# Mutating a minibinder against a Lachnospiraceae phospholipase C/D domain-containing protein

Target, possibly one domain of the full protein: MATWMVHLRIADGIMKEIPKLERQEFIMGNIAPDSGVPNEDWSVFTPNTNVSHFKTDGEITVPLFRDKYMNKELWAGYSEKEKSFFLGYYVHLLTDVLWKENIVDPSIQRFSELFEKDKDAIWKLKEDWYDLDHLFLKKNPCFRTFLEYENAVGFTNTFMEEFAEDALDNRRAYVSDFYREKHENLEREYPYLNEQEMGLFVGNTIELLTQRLIEEKWLAG

Starting binder: MVEKLEKEAVEKYLPFLTSPKARKAFVVIFKKAREGKLSLEGARQGLYNLLEMQAEDNVRKGLPNVKEILKAVDRIKEQAKKEQ

Folding the sequences together gives this model.
Amino acid sequence: MATWMVHLRIADGIMKEIPKLERQEFIMGNIAPDSGVPNEDWSVFTPNTNVSHFKTDGEITVPLFRDKYMNKELWAGYSEKEKSFFLGYYVHLLTDVLWKENIVDPSIQRFSELFEKDKDAIWKLKEDWYDLDHLFLKKNPCFRTFLEYENAVGFTNTFMEEFAEDALDNRRAYVSDFYREKHENLEREYPYLNEQEMGLFVGNTIELLTQRLIEEKWLAG
Amino acid sequence: MVEKLEKEAVEKYLPFLTSPKARKAFVVIFKKAREGKLSLEGARQGLYNLLEMQAEDNVRKGLPNVKEILKAVDRIKEQAKKEQ
């Protein structure tokens, strides 16, 4: 799964290309799939990742989300805010599919010797991914979409039955705190994914998904 | 079986949990398990989820002990398989 900053960077790029999107709802919808809340003993998350990412046999199955929340009957009745929220969610799911195809799977092949000797090799790759997020924010401290995400305090889930009413705001607070913590040693070497490679993924994904939303006519009217 | 898991978890796994919220959840797991309100497998799942989240937090924050936390997760999974 792509990191939260990668999702926000892609959302930012799409909103620049499609300025009629309701920004707050698109941004909150864009992170919503990662907003599962644990119960008191943490034995169960509501929703768990399979539910929130609409997985079938471990695979994100985007048509299940579209059929449930973006069908013609519902879409015709949605406000622009509701449309923007569900488009944000849709973009998140599509981004996670592309992240697996263009970053994760190629990395497993590229670093096959590492994965053969260390079953936890993916966690070394994650160190680069998360540090690149912090590096991006350090270089872009006024990144508009992240600031707007942080400032959406009290955003209430009135959109999806899978999430608790306060689930999206709880995630917002956690993500804000996470990226605002000091993070050192960001000018290091990045052996598993570097700034240029991440930038290419973000740029290509913005272009691809913007074109897809237009071609699928979610923006008509 | 709950008592054995709890003793191991307090000694070996609790020190990895750095937030008050995570430590509170740890206490709730074993309180419910002792009261029969959470099965042994439910307690393992809660403990597994806490440790996996701690590993993720440590990676995100660039904190140490990620590998050690993942070994703890593996140990919990292996013990569950042996008891089936």

The target site combines helical residues, including W4, W123, K126, Y130, Y174 and F178, with loop residues such as E40, D41, W42, S43 and E181. All structures and binding outcomes here are computed; none is measured experimentally.

Each round mutates the parent sequence, the best design so far. Residues below belong to the binder unless marked as the target's.

## Round 1

Problem: What does K21E+G42Y, in helices 2 and 3, do?

Solution: Computed binding goes up, and both mutations are kept. Tyrosine rests against target S43, which glycine only grazed, while position 21 makes no lasting contact. Their separate contributions are unknown.

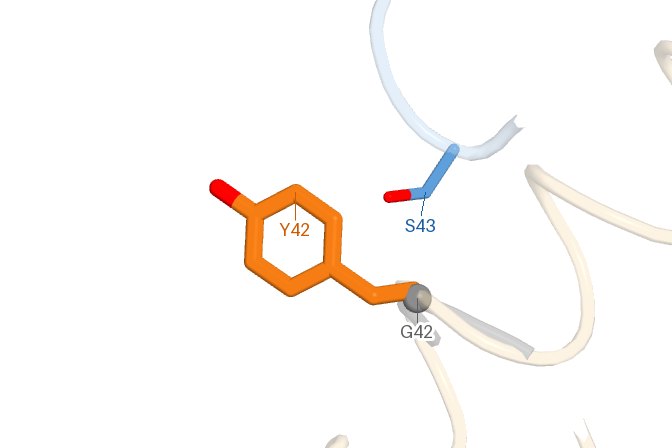
G42Y beside target S43, with the old side chain gray, the new orange and the target blue. Each close-up shows one of several predicted models, with close polar atoms joined by dashes; the text goes by what most predictions agree on, which may be fewer bonds.

## Round 2

Problem: How does Q45R in helix 3 fare?

Solution: It ranks better and joins the parent sequence. Arginine lies against target S43 as glutamine did, and Y42 now also reaches target V44. Positive charge may suit this acidic loop, although no new salt bridge appears.

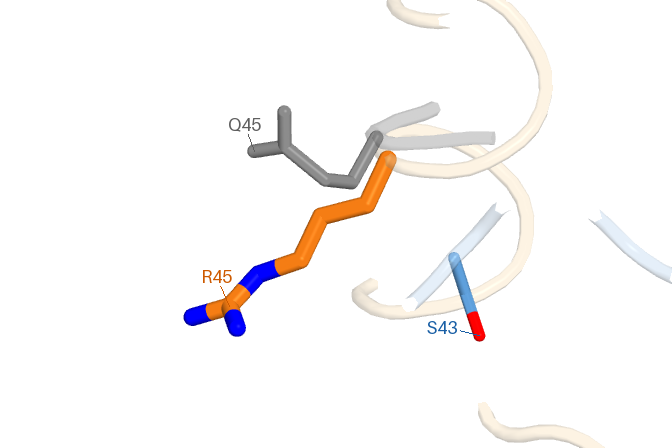
Q45R beside target S43.

## Round 3

Problem: What follows from R60I+D74S, in helices 3 and 4?

Solution: Computed binding drops sharply, so the parent stays. The shorter isoleucine keeps target Y130 and F178 and adds a backbone hydrogen bond with target H183, but loses target W4. Serine gives up the salt bridge to target K119, along with an unfavorable approach to target D120. V59 also leaves target K126.

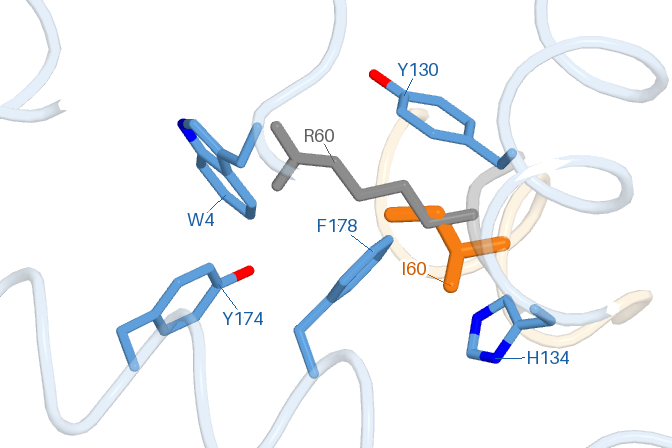
R60I among target W4, Y130, H134, Y174 and F178.

## Round 4

Problem: How does M53F+D57E in helix 3 compare?

Solution: The pair is expected to enhance affinity and is carried forward. Phenylalanine retains methionine's contact with target W42 and adds target Y174, to which glutamate hydrogen-bonds as aspartate did. A ring spanning two aromatics plausibly helps, though neither mutation is tested alone.

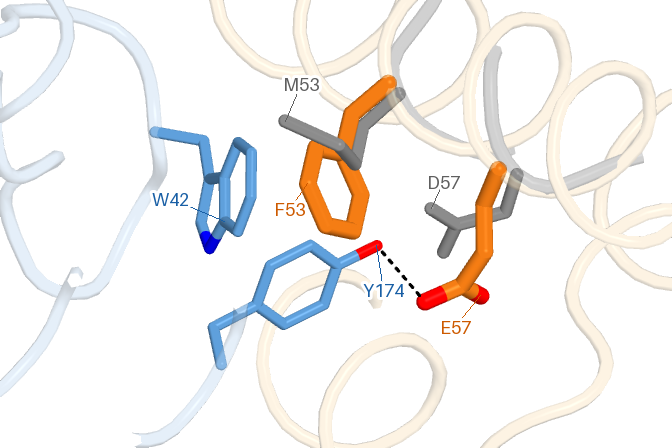
M53F+D57E with target W42 and Y174.

## Round 5

Problem: What happens when E52Q removes a charge from helix 3?

Solution: The mutation is predicted to be neutral and is not kept. Either side chain only brushes target W123, suggesting that this charge matters little. Elsewhere, K32 loses its packing against target E40.

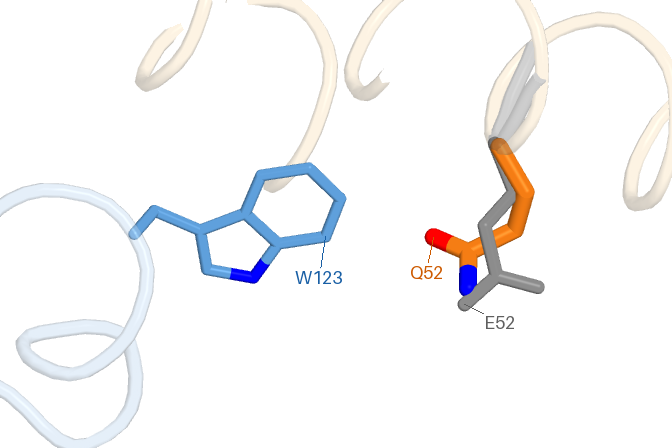
E52Q near target W123.

## Round 6

Problem: Where does Y42M+E57D+V59A, all in helix 3, rank?

Solution: It ranks worse and is dropped. Methionine keeps target S43 but loses target V44, while aspartate preserves the hydrogen bond to target Y174. Alanine still meets target W123 and Y130 but falls short of target K126 and E127. A25, A55 and E56 also lose contacts, so looser packing is a likely cause.

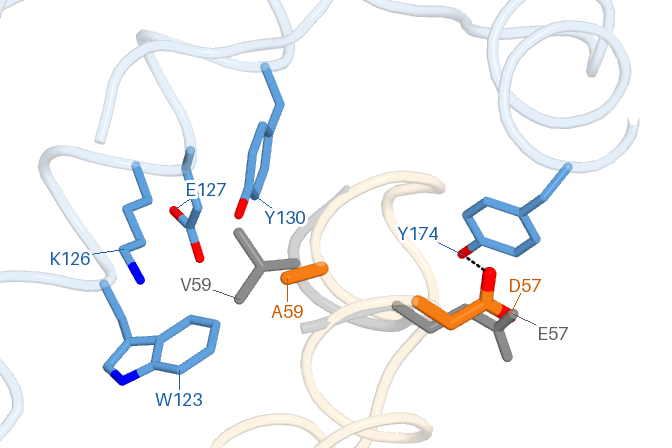
V59A+E57D with target W123, K126, E127, Y130 and Y174.

## Round 7

Problem: What is the effect of I29M+F53M+E56Q, across helices 2 and 3?

Solution: This design is expected to be a much weaker binder, and the parent stands. Position 29 still touches target D41, but position 53 loses target Y174. Uncharged Q56 retains only target W123, forfeiting the salt bridge to target K126 and the hydrogen bond and packing with target Y130. The helix 3 losses probably matter most.

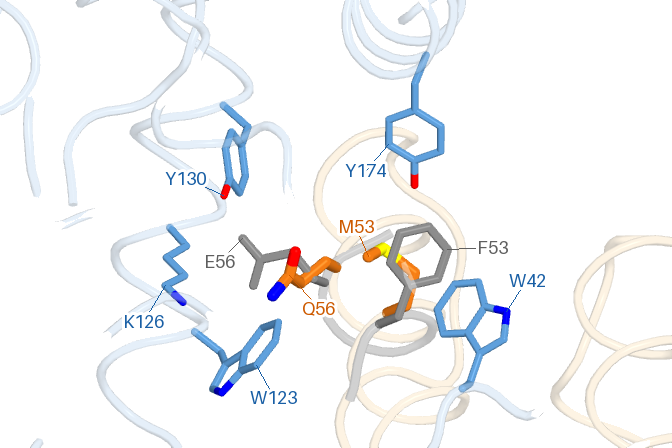
E56Q+F53M with target W42, W123, K126, Y130 and Y174.

## Round 8

Problem: How does I29M+N49R, in helices 2 and 3, turn out?

Solution: It ranks far worse and is discarded. The binder can no longer be placed reliably, so its new contacts are unknown. N49 had hydrogen-bonded to the backbone of target W42 and rested against target F45. Since round 7 accommodated I29M, the long arginine is the likelier disruption.

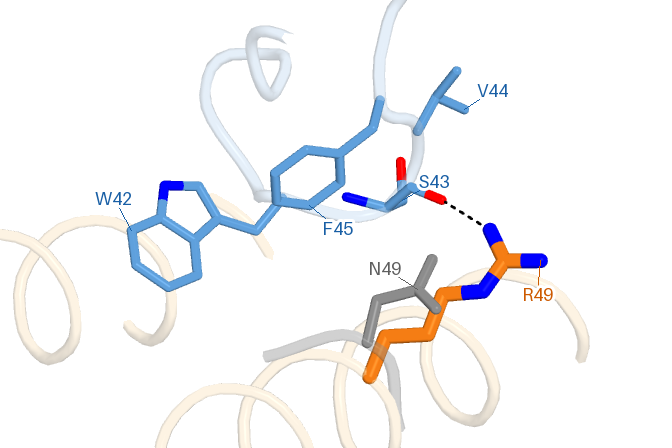
N49R with target W42, S43, V44 and F45.

## Round 9

Problem: What does E52L+R60I do in helix 3?

Solution: The pair is predicted to be deleterious and is set aside. Leucine, like glutamate, only skims target W123. E57 loses its hydrogen bond to target Y174, and V66 leaves target W123. Isoleucine again misses target W4, suggesting that arginine's reach matters.

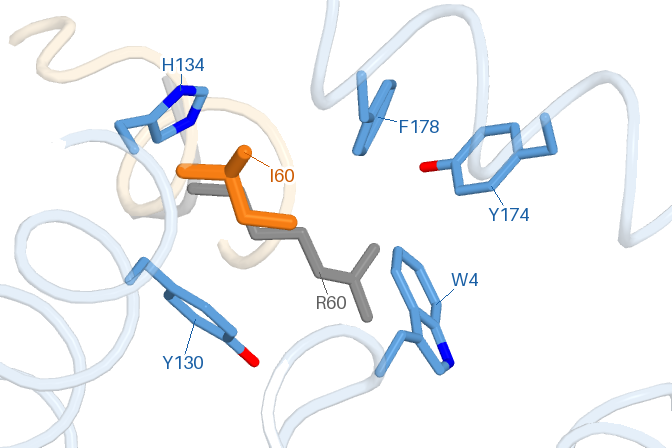
R60I with target W4, Y130, H134, Y174 and F178.

## Round 10

Problem: What comes of G46Y in helix 3?

Solution: Computed binding goes down steeply, leaving the parent unchanged. Glycine sits just against target D41, W42 and S43, and with tyrosine no dependable complex emerges. There is probably too little room for a side chain.

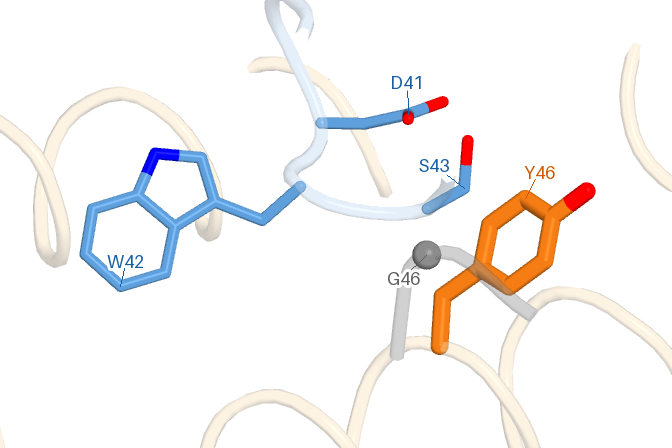
G46Y beside target D41, W42 and S43.

## Round 11

Problem: How does G46V+R60K, also in helix 3, perform?

Solution: It is expected to reduce affinity greatly and is rejected. The binder's placement is too uncertain to show whether lysine replaces arginine's aromatic contacts. Crowding by valine would agree with round 10, but either mutation could contribute.

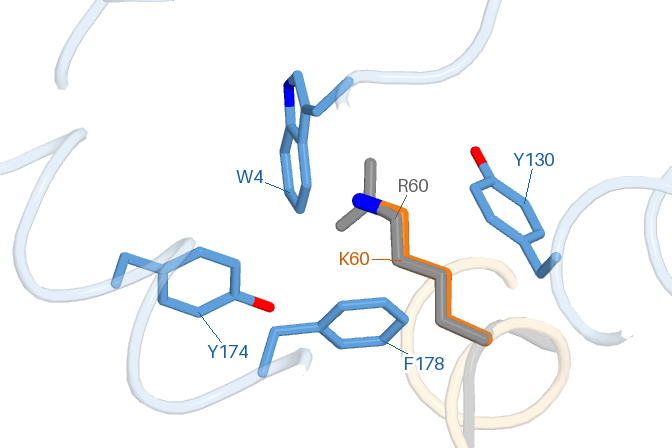
R60K among target W4, Y130, Y174 and F178.

## Round 12

Problem: What happens when K32M+K61E replaces lysines in helices 2 and 3?

Solution: The design ranks far worse, so both lysines stay. Methionine still touches target E40 but cannot form lysine's salt bridges to target E40 and D41. Glutamate loses target F178 and turns attraction to target E181 into repulsion. Both acidic patches appear to favor positive partners.

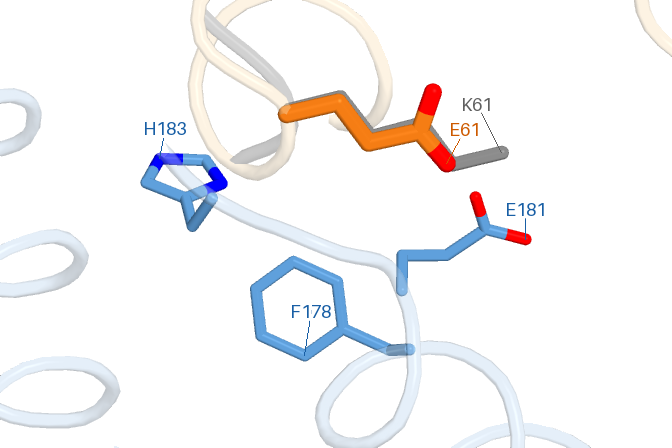
K61E with target F178, E181 and H183.

## Round 13

Problem: Where does R34K in helix 2 rank?

Solution: It ranks about level with the parent, which is retained. Both residues are positive, and neither consistently touches the target. E56 loses its packing against target Y130 without evident cost.

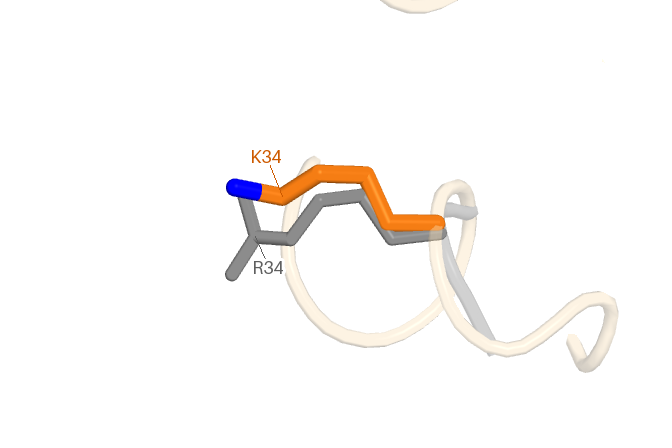
R34K, with no target residue near enough to draw.

## Round 14

Problem: What results from A33L+Y42G+K77M, spanning helices 2 to 4?

Solution: The trio is predicted to be beneficial and forms the new parent sequence. Glycine surrenders tyrosine's packing against target S43 and V44, so that ring is dispensable here. Positions 33 and 77 remain off the interface. R60 gains a backbone hydrogen bond with target H134, but the contacts do not clearly explain the gain.

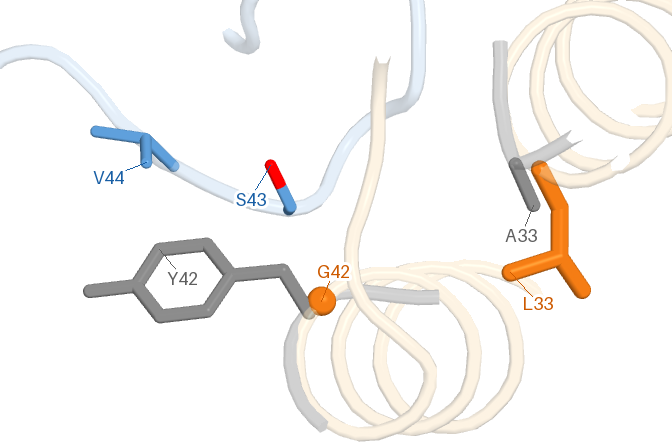
Y42G+A33L with target S43 and V44.

## Round 15

Problem: How does E21Q+G46R+E57L, in helices 2 and 3, fare?

Solution: Computed binding falls heavily, and nothing is kept. No trustworthy bound arrangement is found. E21 had only grazed target W42, so likelier causes are crowding at position 46 and leucine's inability to replace E57's hydrogen bond to target Y174.

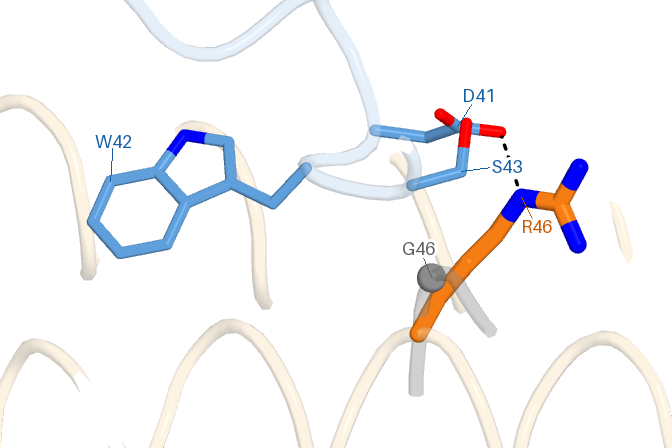
G46R beside target D41, W42 and S43.

## Round 16

Problem: What does A25R do in helix 2?

Solution: It is predicted to be strongly deleterious, so alanine stays. Both residues contact target W42, and R60 even gains a hydrogen bond to target Y130. The contacts leave the drop unexplained, though a bulky, charged residue may fit poorly here.

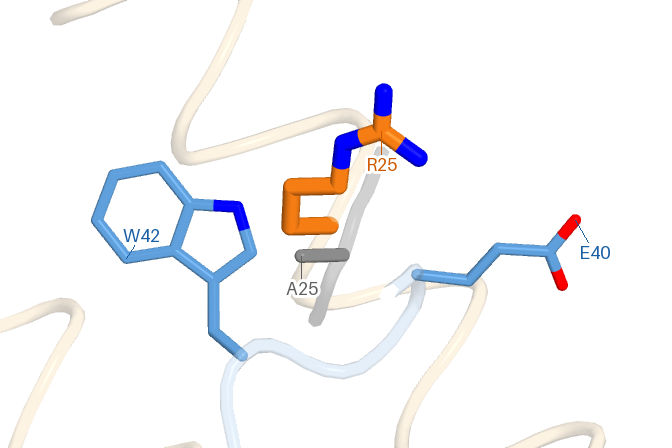
A25R near target E40 and W42.

## Round 17

Problem: How does K32R+F53M+V59W, in helices 2 and 3, compare?

Solution: A much weaker binder is expected, and the parent remains. Arginine preserves the salt bridges to target E40 and D41, but methionine loses target Y174. Tryptophan gains a hydrogen bond to target E127 while losing target W123 and K126. Its bulk may displace neighbors, since A55 leaves target W123 and E56 loses its polar links to target K126 and Y130.

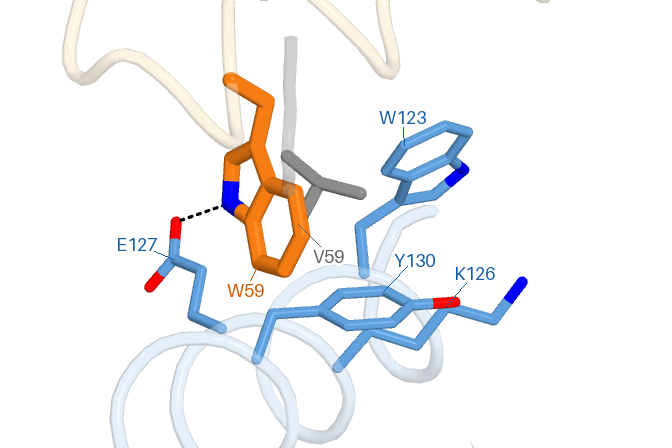
V59W among target W123, K126, E127 and Y130.

## What this target wants

The best design comes from round 14, carries K21E+A33L+Q45R+M53F+D57E+K77M and ranks far better than the start, with a confidently predicted interface.

Final binder: MVEKLEKEAVEKYLPFLTSPEARKAFVVIFKKLREGKLSLEGARRGLYNLLEFQAEENVRKGLPNVKEILKAVDRIMEQAKKEQ

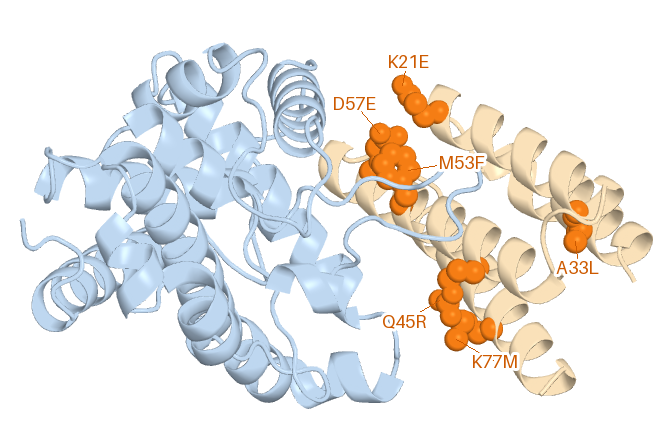
The final complex, with the target pale blue, the binder pale orange and side chains that differ from the start as orange spheres.

The predictions favor an interface carried mainly by helix 3. They prefer an aromatic F53 between target W42 and Y174, a hydrogen-bonding acid at 57 for target Y174, a compact V59 against target W123 and Y130, and a long R60 reaching target W4. Charges should be complementary: K32 for target E40 and D41, E56 for target K126, and K61 for target E181. These preferences are inferred from combined mutations.

Beside the target's W42 loop, the predictions favor R45, a short polar N49, and small residues at A25 and G46. They disfavor bulk at 25 or 46, a much smaller or larger residue at 59, and neutralizing or reversing the paired charges.